Mutations in a minibinder designed against ribosomal protein uS17

The target is uS17, a protein of the small ribosomal subunit. The site is a surface made mostly of β-strands, with adjoining loops and a short helical stretch. The binder, 70 residues long, meets it with two helices and the loop between them. All structures and binding effects described here are computed, not measured, and may be mistaken.

Target sequence: GGLLSFSAPRSFFLETGKEKLPRYYKNIGLGFKTPKEAIEGTYIDKKCPFTGNVSIRGRILSGVVTKMKMQRTIVIRRDYLHYIRKYNRFEKRHKNMSVHLSPCFRDVQIGDIVTVGECRPLSKTVRFNVLKVTKAAGTKKQFQKF

Starting binder sequence: DELEALLEMVKINLKEIVEDLYEKHPGLPLSPEFVEKILRRVVEYYAGDNEKLYKKGEKYMKELVEKYEQ

A model of the two together, with the target as the first chain:
């Protein structure tokens, strides 16, 4: 704080309860809502688009979660059509990509749809951050033609 | 919400195709009708029987065609 509080013993923070350490969070723009867990949570993630040192700029993409075995990183799959003019036809193609998943997105599961935004390289293969998670419908099919 | 996520997938694919058509064939006459025909097949692919998705995808498709007519 910058007001009247100074460094206090650890027990003061526990006992006072209301003297919370300030938490940095931001609005990333482009109509994306900052999750409540980013505002009220306690996690520390320098790569989080809402609380960390990462700006979202460039492309916004969508994909389906296919792997979640890594810490704060998921793999998504993007299925799309490629047009071949020579034969006037389409070819089904896909790309898998690793994206950063902030702890503020709880209960993400394989099959969920995520919207991701481009940012500075976070590692060799991670250049996108999850901005929004849309849960797959209950018994509804995921995607028929992808 | 799921509708908007699916629509975003449609929009991304449409942009990639239209950019590829105009980038790979600069100076060739691409009629708006021909381009629209190609892009409509993409909208149909994603929408299937989803009338709301089709209408939103079609609206965006037409905006793209107009943009690239210059």
């Amino acid at each position: 704080g910058g007001l009247l509080s100074f460094s206090a013993p650890r027990s003061f923070f526990l006992e006072t309860g209301k003297e919370k350490l300030p938490r940095y969070y931001k609005n990333i723009g482009l109509g994306f809502k900052t999750p409540k867990e980013a505002i009220e949570g306690t996690y520390i993630d320098k790569k989080c688009p809402f609380t960390g040192n990462v700006s979202i700029r460039g492309r916004i993409l969508s994909g389906v979660v296919t792997k979640m075995k890594m810490q704060r990183t998921i793999v998504i799959r993007r299925d799309y059509l490629h047009y071949i003019r020579k034969y006037n036809r389409f070819e089904k193609r896909h790309k898998n990509m690793s994206v950063h998943l902030s702890p503020c997105f709880r209960d993400v599961q394989i099959g969920d749809i995520v919207t991701v935004g481009e940012c500075r390289p976070l590692s060799k293969t991670v250049r996108f951050n999850v901005l929004k998670v849309t849960k797959a419908a209950g018994t509804k099919k995921q995607f028929q033609k992808f | 919400d799921e509708l908007e996520a699916l629509l975003e997938m449609v929009k991304i694919n449409l942009k990639e195709i239209v950019e590829d058509l105009y980038e790979k064939h600069p100076g060739l006459p691409l009629s708006p009708e021909f381009v629209e025909k190609i892009l409509r097949r993409v909208v149909e692919y994603y929408a299937g029987d989803n009338e709301k998705l089709y209408k939103k995808g079609e609206k965006y498709m037409k905006e793209l065609v107009e943009k690239y007519e210059q």

Each trial mutates the best design so far and is compared with it. Target residues are always labelled as such; all others belong to the binder.

Trial 1. The first variant has phenylalanine in place of Leu30, a loop residue that grazes target Arg85, and alanine in place of Val42, which rests against target Phe90 from helix 2. Assessed against the target, it shows a large predicted loss in affinity. No reliable binding arrangement emerges, and the variant is dropped. Alanine may leave a hydrophobic gap, or phenylalanine may crowd the loop.

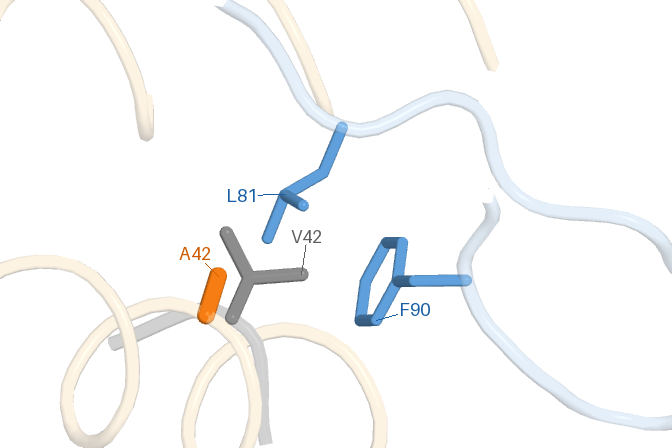
Alanine in place of Val42 near target Leu81 and Phe90, with the old side chain gray, the new one orange and target residues blue. Each close-up shows one of several predicted models, with close polar atoms joined by dashes; the text counts only contacts that most of the models share.

Trial 2. Methionine goes in place of Glu8, tyrosine in place of His25, alanine in place of Ile38 and glutamine in place of Tyr45. Glu8 brushes target Ser62, His25 hydrogen-bonds to target Arg85, and Ile38 lies against target Tyr83 and Phe90. Tyr45 meets target Leu81, Lys92, Lys145 and Phe146. All told, the variant is predicted to bind far more weakly. Its placement is uncertain, and it is discarded. Lost nonpolar surface at positions 38 and 45 is one plausible cause.

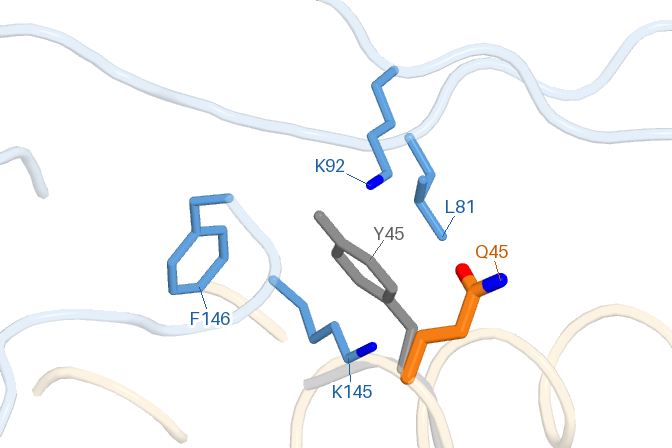
Glutamine in place of Tyr45, overlaid on the earlier pose, with target Leu81, Lys92, Lys145 and Phe146.

Trial 3. Helix 1 receives valine in place of Ile17, which lightly contacts target Leu81, Tyr83 and Phe90, and isoleucine in place of Leu21, which leans on target Tyr83. With both present, the binder is predicted to underperform the starting design by a wide margin. The model cannot dock it convincingly, and neither mutation is kept. Although conservative, the changes shorten one side chain and move the branch point of another, which may spoil the fit around target Tyr83.

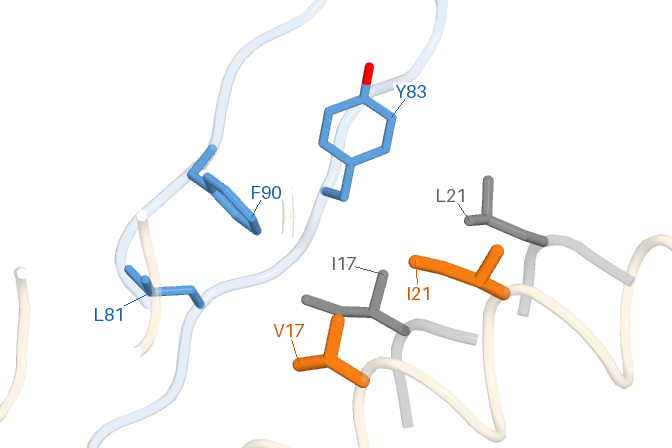
Valine in place of Ile17 and isoleucine in place of Leu21, with target Leu81, Tyr83 and Phe90.

Trial 4. The only mutation is tryptophan in place of Met9, a helix 1 residue lying over target Ser62, Gly63 and Phe143. Predicted affinity declines steeply from the best design so far. No dependable complex forms in the model, so methionine stays. A flexible, unbranched chain can lie close to the strand at a glycine, where a rigid indole probably lacks room.

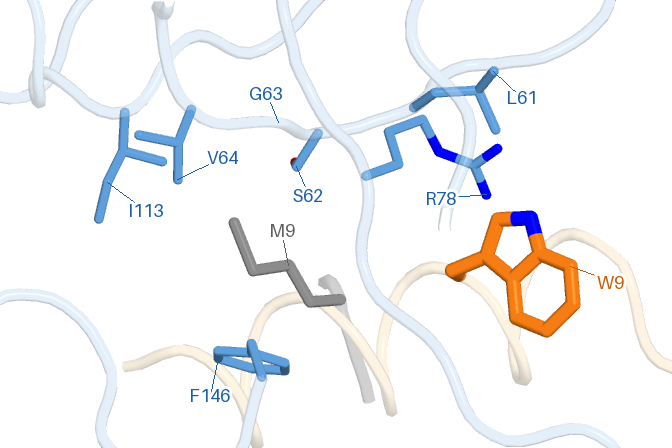
Tryptophan in place of Met9, overlaid on the earlier pose, with target Ser62, Gly63, Ile113 and their neighbours.

Trial 5. Helix 2 takes methionine in place of Phe34, which only skims target Tyr83. Modelled in complex with the target, the variant is seemingly a stronger binder, and it is carried forward. Met34 has no lasting contact with the target, but Leu30 now settles against target Arg85 and Arg41 hydrogen-bonds to target Asn88. The benefit appears indirect, perhaps because a more pliable side chain lets nearby residues adjust.

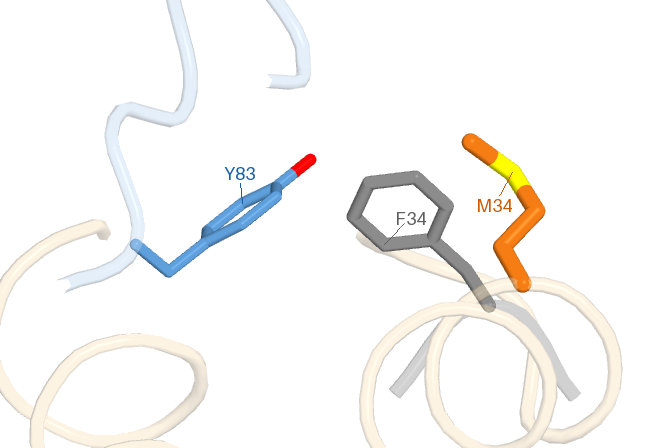
Methionine in place of Phe34, with target Tyr83.

Trial 6. This variant has glutamine in place of Glu16, which forms salt bridges with target Arg59 and Arg78, and phenylalanine in place of Tyr46, which contacts target Phe143 and hydrogen-bonds to the backbone of target Asp79. Under these mutations, predicted binding is much worse. The variant finds no trustworthy position and is set aside. It gives up a charge and a hydroxyl together, so the loss cannot be assigned to either.

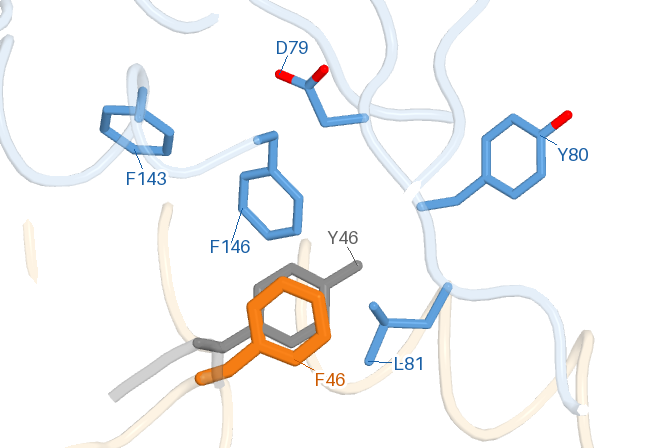
Phenylalanine in place of Tyr46, with target Asp79, Tyr80, Leu81, Phe143 and Phe146.

Trial 7. Tyrosine goes in place of Met9, which now also reaches target Ile113, and glutamine in place of His25, a loop residue resting on target Arg85. The variant shows a large computed loss in affinity. Its binding mode is unresolved, and it is not retained. As in trial 4, a ring at position 9 may be too bulky, though the loop mutation could contribute.

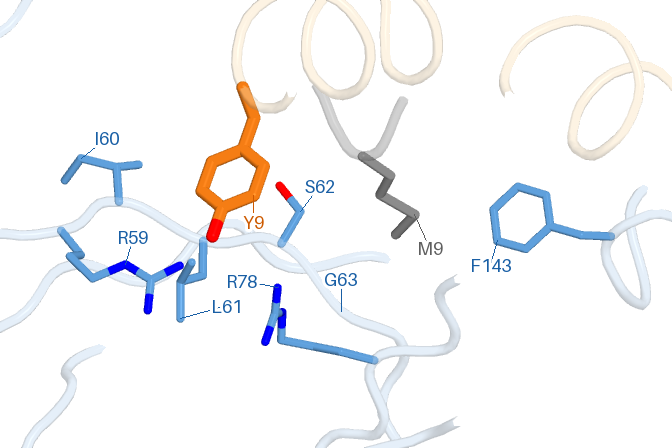
Tyrosine in place of Met9, overlaid on the earlier pose, with target Leu61, Ser62, Gly63 and Phe143 among the residues drawn.

Trial 8. The mutation is methionine in place of Val42, which sits against target Leu81 and Phe90. Overall, the variant is expected to bind far more weakly. No credible complex is obtained, and valine remains. Methionine is also nonpolar, so size or shape is the likelier problem. Together with the alanine variant of trial 1, this suggests a space closely matched to valine.

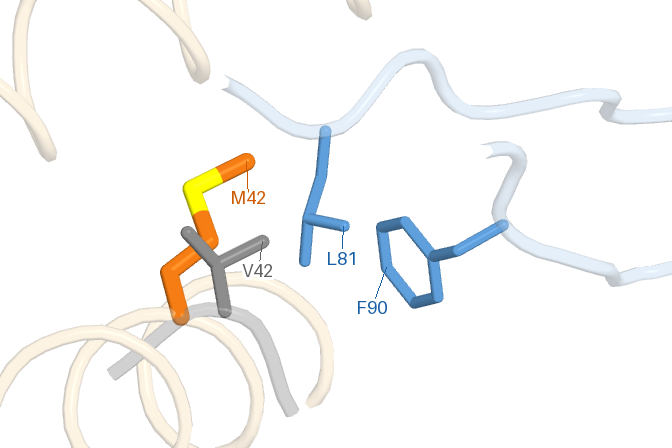
Methionine in place of Val42, overlaid on the earlier pose, with target Leu81 and Phe90.

Trial 9. The binder gets phenylalanine in place of Leu6, which touches target Ile113 and Phe143 from helix 1, and glutamate in place of Leu30, which lies along target Arg85. With these changes, it falls far short of the best design so far in the prediction. It cannot be placed with confidence and is abandoned. Glutamate might be expected to pair with the arginine, but any such benefit is seemingly outweighed by lost nonpolar contact or by crowding at position 6.

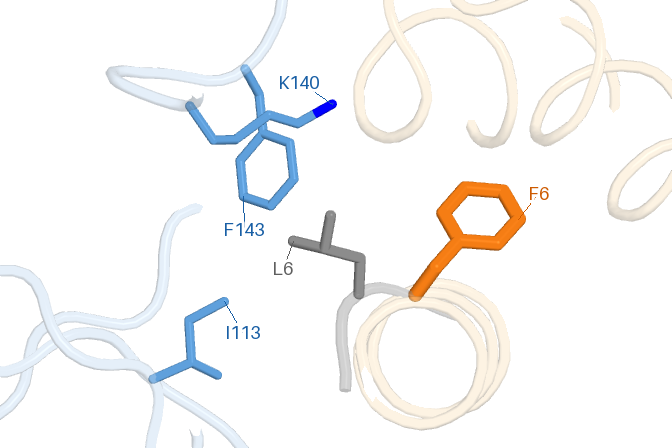
Phenylalanine in place of Leu6, overlaid on the earlier pose, with target Ile113, Lys140 and Phe143.

Trial 10. Valine goes in place of Ala5, leucine in place of Glu16, threonine in place of Leu28 and glutamine in place of Glu44. Ala5 contacts target Ile113 and Thr134, Glu16 pairs with target Arg59 and Arg78, and Leu28 rests on target Arg85, while Glu44 has no regular partner. Predicted affinity shows no real departure from the best design so far, which is retained. The binder repositions, bringing Val5 to target Leu61 and Leu16 to target Tyr80, and Thr28 makes a backbone hydrogen bond with target Arg85. Met9 leaves target Gly63 and Ile113. Gains and losses may cancel, and the Glu16 salt bridges appear dispensable in this arrangement.

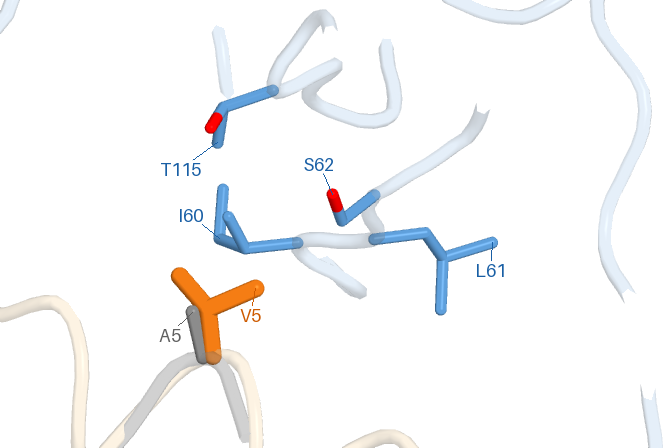
Valine in place of Ala5, with the old binder overlaid on the new pose, near target Ile60, Leu61, Ser62 and Thr115.

Trial 11. The mutations are methionine in place of Leu28, the loop residue against target Arg85, and histidine in place of Tyr46, which engages target Phe143 and the backbone of target Asp79. In the modelled complex the variant appears to bind more strongly, and both are carried forward. Met28 makes a backbone hydrogen bond with target Arg85, while His46 only grazes target Asp79 and Tyr80. Tyr45 gains contact with target Tyr80, and Arg41 loses its bond to target Asn88. Either mutation could be responsible, but the Tyr46 hydrogen bond is evidently not required.

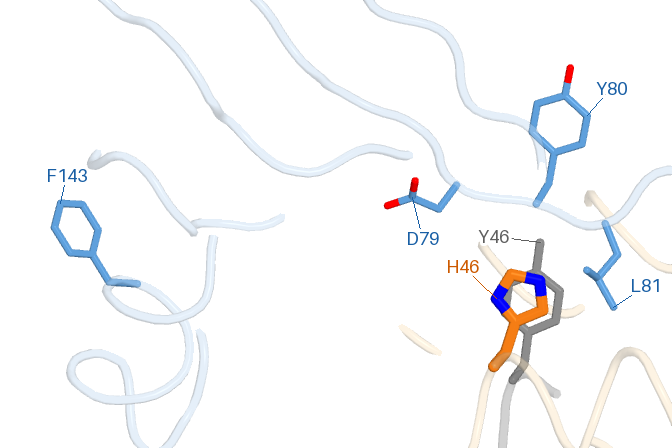
Histidine in place of Tyr46, with target Asp79, Tyr80, Leu81 and Phe143.

Trial 12. The start of helix 1 takes tyrosine in place of Glu2, which touches target Ala136 and hydrogen-bonds to the backbone of target Ala137. Under this mutation, predicted binding is better, and the variant becomes the best design so far. Tyr2 lies across target Ile113, Ala136 and Ala137. Covering this nonpolar patch with a ring probably more than repays the lost hydrogen bond.

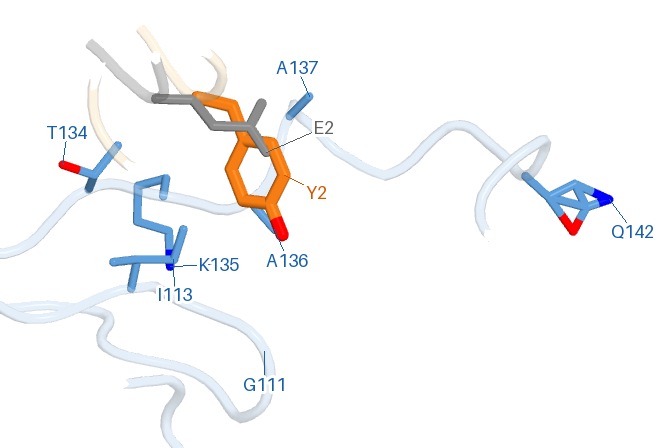
Tyrosine in place of Glu2, with target Ile113, Thr134, Lys135, Ala136 and Ala137 among the residues drawn.

Trial 13. The loop receives leucine in place of Pro29, which makes only glancing contact with target Arg85. Evaluated against the target, the variant shows a large predicted loss in affinity. It adopts no well-defined position, and proline is kept. So slight a contact does not explain the result. Proline restricts the backbone and may hold the loop in the shape its neighbours need.

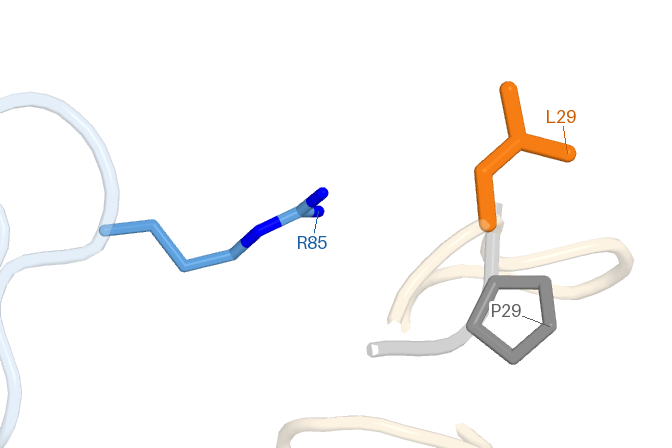
Leucine in place of Pro29, with target Arg85.

Trial 14. Serine goes in place of Tyr2, the ring covering target Ile113, Ala136 and Ala137. All told, this variant is computed to bind much more weakly, and it is dropped. The binder moves, leaving Ser2 just within reach of target Lys132. Ala5 parts from target Ile113 and Thr134, and Met9 from target Ile113. The ring seems to anchor this end of helix 1, which serine is too small to do.

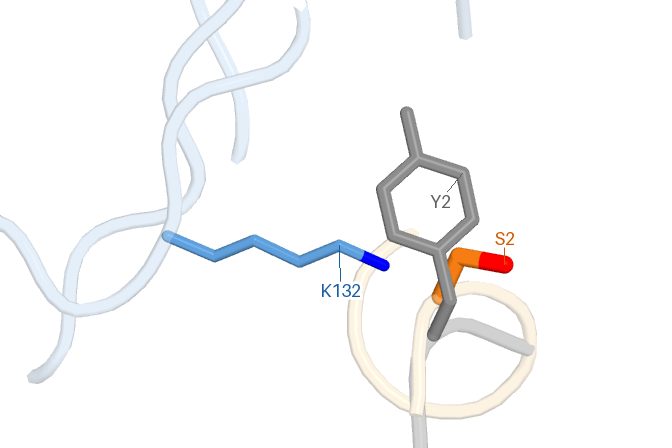
Serine in place of Tyr2, with the old binder overlaid on the new pose, near target Lys132.

Trial 15. The same position takes glutamine in place of Tyr2, again removing the ring from the patch around target Ile113. With glutamine present, the binder is predicted to underperform the best design so far, though less severely than with serine. Gln2 merely brushes target Thr134, Ala136 and Ala137, and Ile17 loses contact with target Tyr83. Length alone apparently cannot replace a broad, largely nonpolar face, and tyrosine stays.

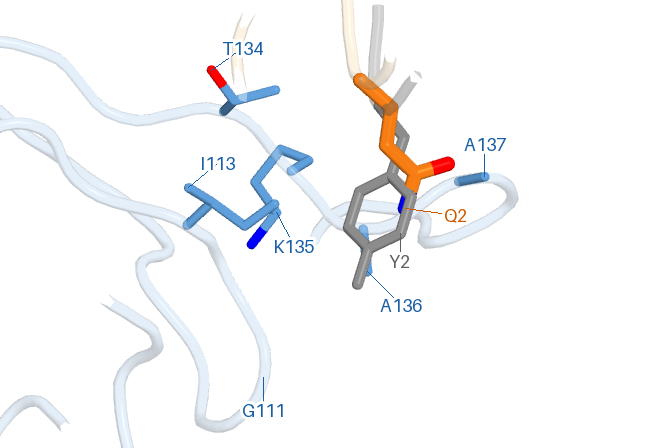
Glutamine in place of Tyr2, with target Ile113, Thr134, Ala136 and Ala137 among the residues drawn.

Trial 16. Isoleucine goes in place of Glu8, methionine in place of Leu14, glutamate in place of Lys24 and phenylalanine in place of Tyr45. The first three lie in helix 1 and have no consistent target partner, whereas Tyr45 contacts target Tyr80, Leu81 and Lys92. Predicted affinity improves on the best design so far, and all four are carried forward. Ile8 lies against target Leu61 and Ser62, Glu24 grazes target Arg85, and Met14 remains uninvolved. Phe45 keeps the tyrosine's partners and adds target Asp79. Ala5 gains a backbone hydrogen bond with target Ser62 but leaves target Thr134, while Ile12 parts from target Ser62 and Val42 from target Phe90. Added nonpolar contact at position 8 may help, but no mutation is isolated.

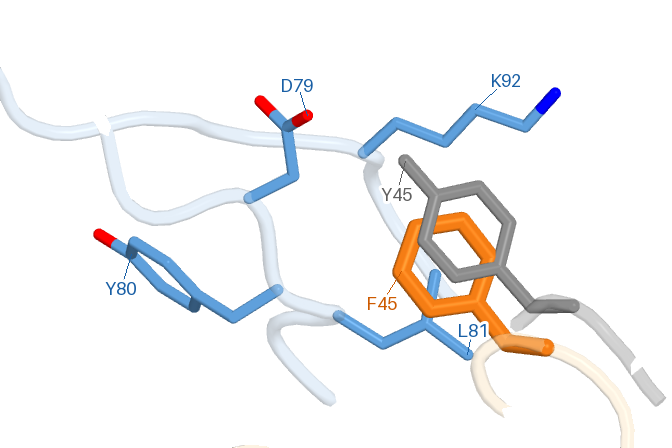
Phenylalanine in place of Tyr45, with target Asp79, Tyr80, Leu81 and Lys92.

Trial 17. The mutation is histidine in place of Leu30, the loop residue lying along target Arg85. Modelled with the target, the variant is seemingly a weaker binder, and it is not kept. His30 hardly reaches the arginine, and Glu16 loses its salt bridge with target Arg78. Leucine probably fits the aliphatic part of the arginine better, consistent with the phenylalanine and glutamate variants of trials 1 and 9.

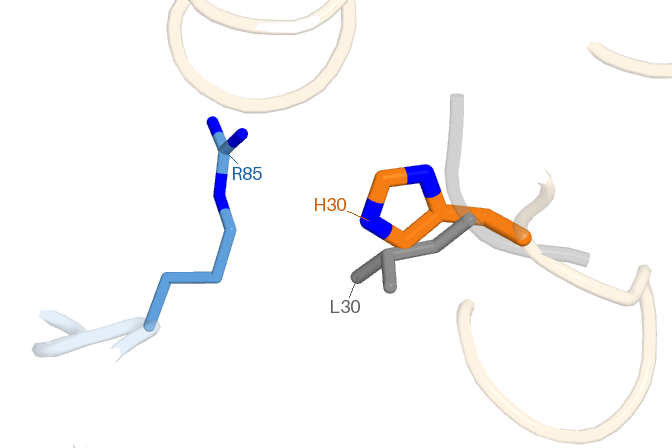
Histidine in place of Leu30, with target Arg85.

Trial 18. Tyrosine goes in place of Leu6, arginine in place of Met9, glutamate in place of Leu30 and methionine in place of Phe45. Leu6 touches target Ile113, as does Met9, which also covers target Ser62 and Gly63. Leu30 meets target Arg85, and Phe45 spans target Asp79, Tyr80, Leu81 and Lys92. Under these mutations, predicted binding is far worse. No convincing complex results, and the variant is discarded. Charges at nonpolar contacts, extra bulk at position 6 and the missing ring at position 45 could each contribute.

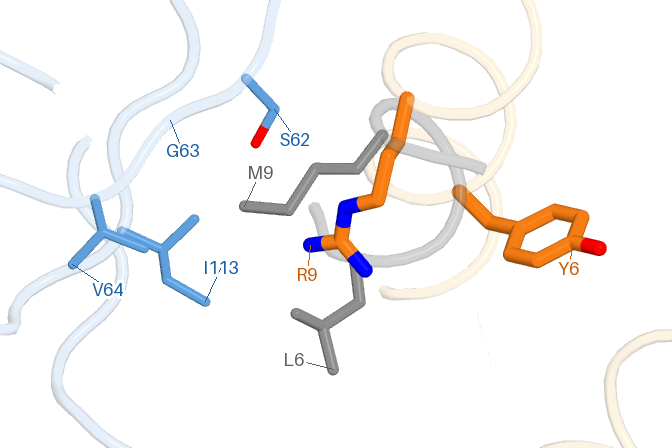
Arginine in place of Met9 and tyrosine in place of Leu6, overlaid on the earlier pose, with target Ser62, Gly63, Val64 and Ile113.

The best design overall is that of trial 16, which includes the mutations of trials 5, 11 and 12. It is predicted to bind far better than the starting design, with a confidently modelled interface.

Final binder sequence: DYLEALLIMVKINMKEIVEDLYEEHPGMPLSPEMVEKILRRVVEFHAGDNEKLYKKGEKYMKELVEKYEQ

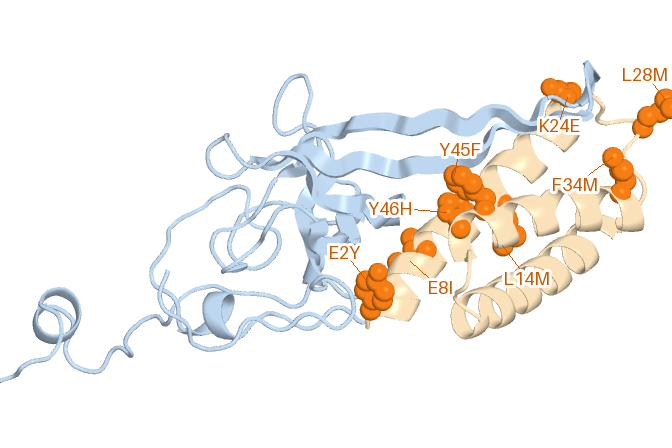
The final complex, with the target pale blue, the binder pale orange and side chains that differ from the start shown as orange spheres.

For this target, the predictions favor a largely nonpolar binding face with closely fitted side chains. Around target Ile113 and the strand from target Leu61 to Gly63, they favor an aromatic ring at position 2 and a slender methionine at position 9, accompanied by Ala5, Leu6, Ile8 and Ile12. Around target Leu81, Tyr83 and Phe90, the preferred design has Ile17, Leu21, Ile38, a compact valine at position 42 and a ring at position 45 that needs no hydroxyl. Target Arg85 is best met by a loop that keeps Pro29 and Leu30, with His25 alongside and a backbone hydrogen bond from position 28. Asn13 bonds to the backbone of target Leu81, and Glu16 pairs with target Arg59 and Arg78, although that pairing may be replaceable.

The predictions disfavor polar, non-aromatic residues at position 2, tryptophan at position 9, methionine at position 42, leucine at position 29 and histidine at position 30. Rings at position 6, charges at positions 9 and 30, and non-aromatic residues at position 45 also look unfavorable, but that evidence comes only from combined mutations.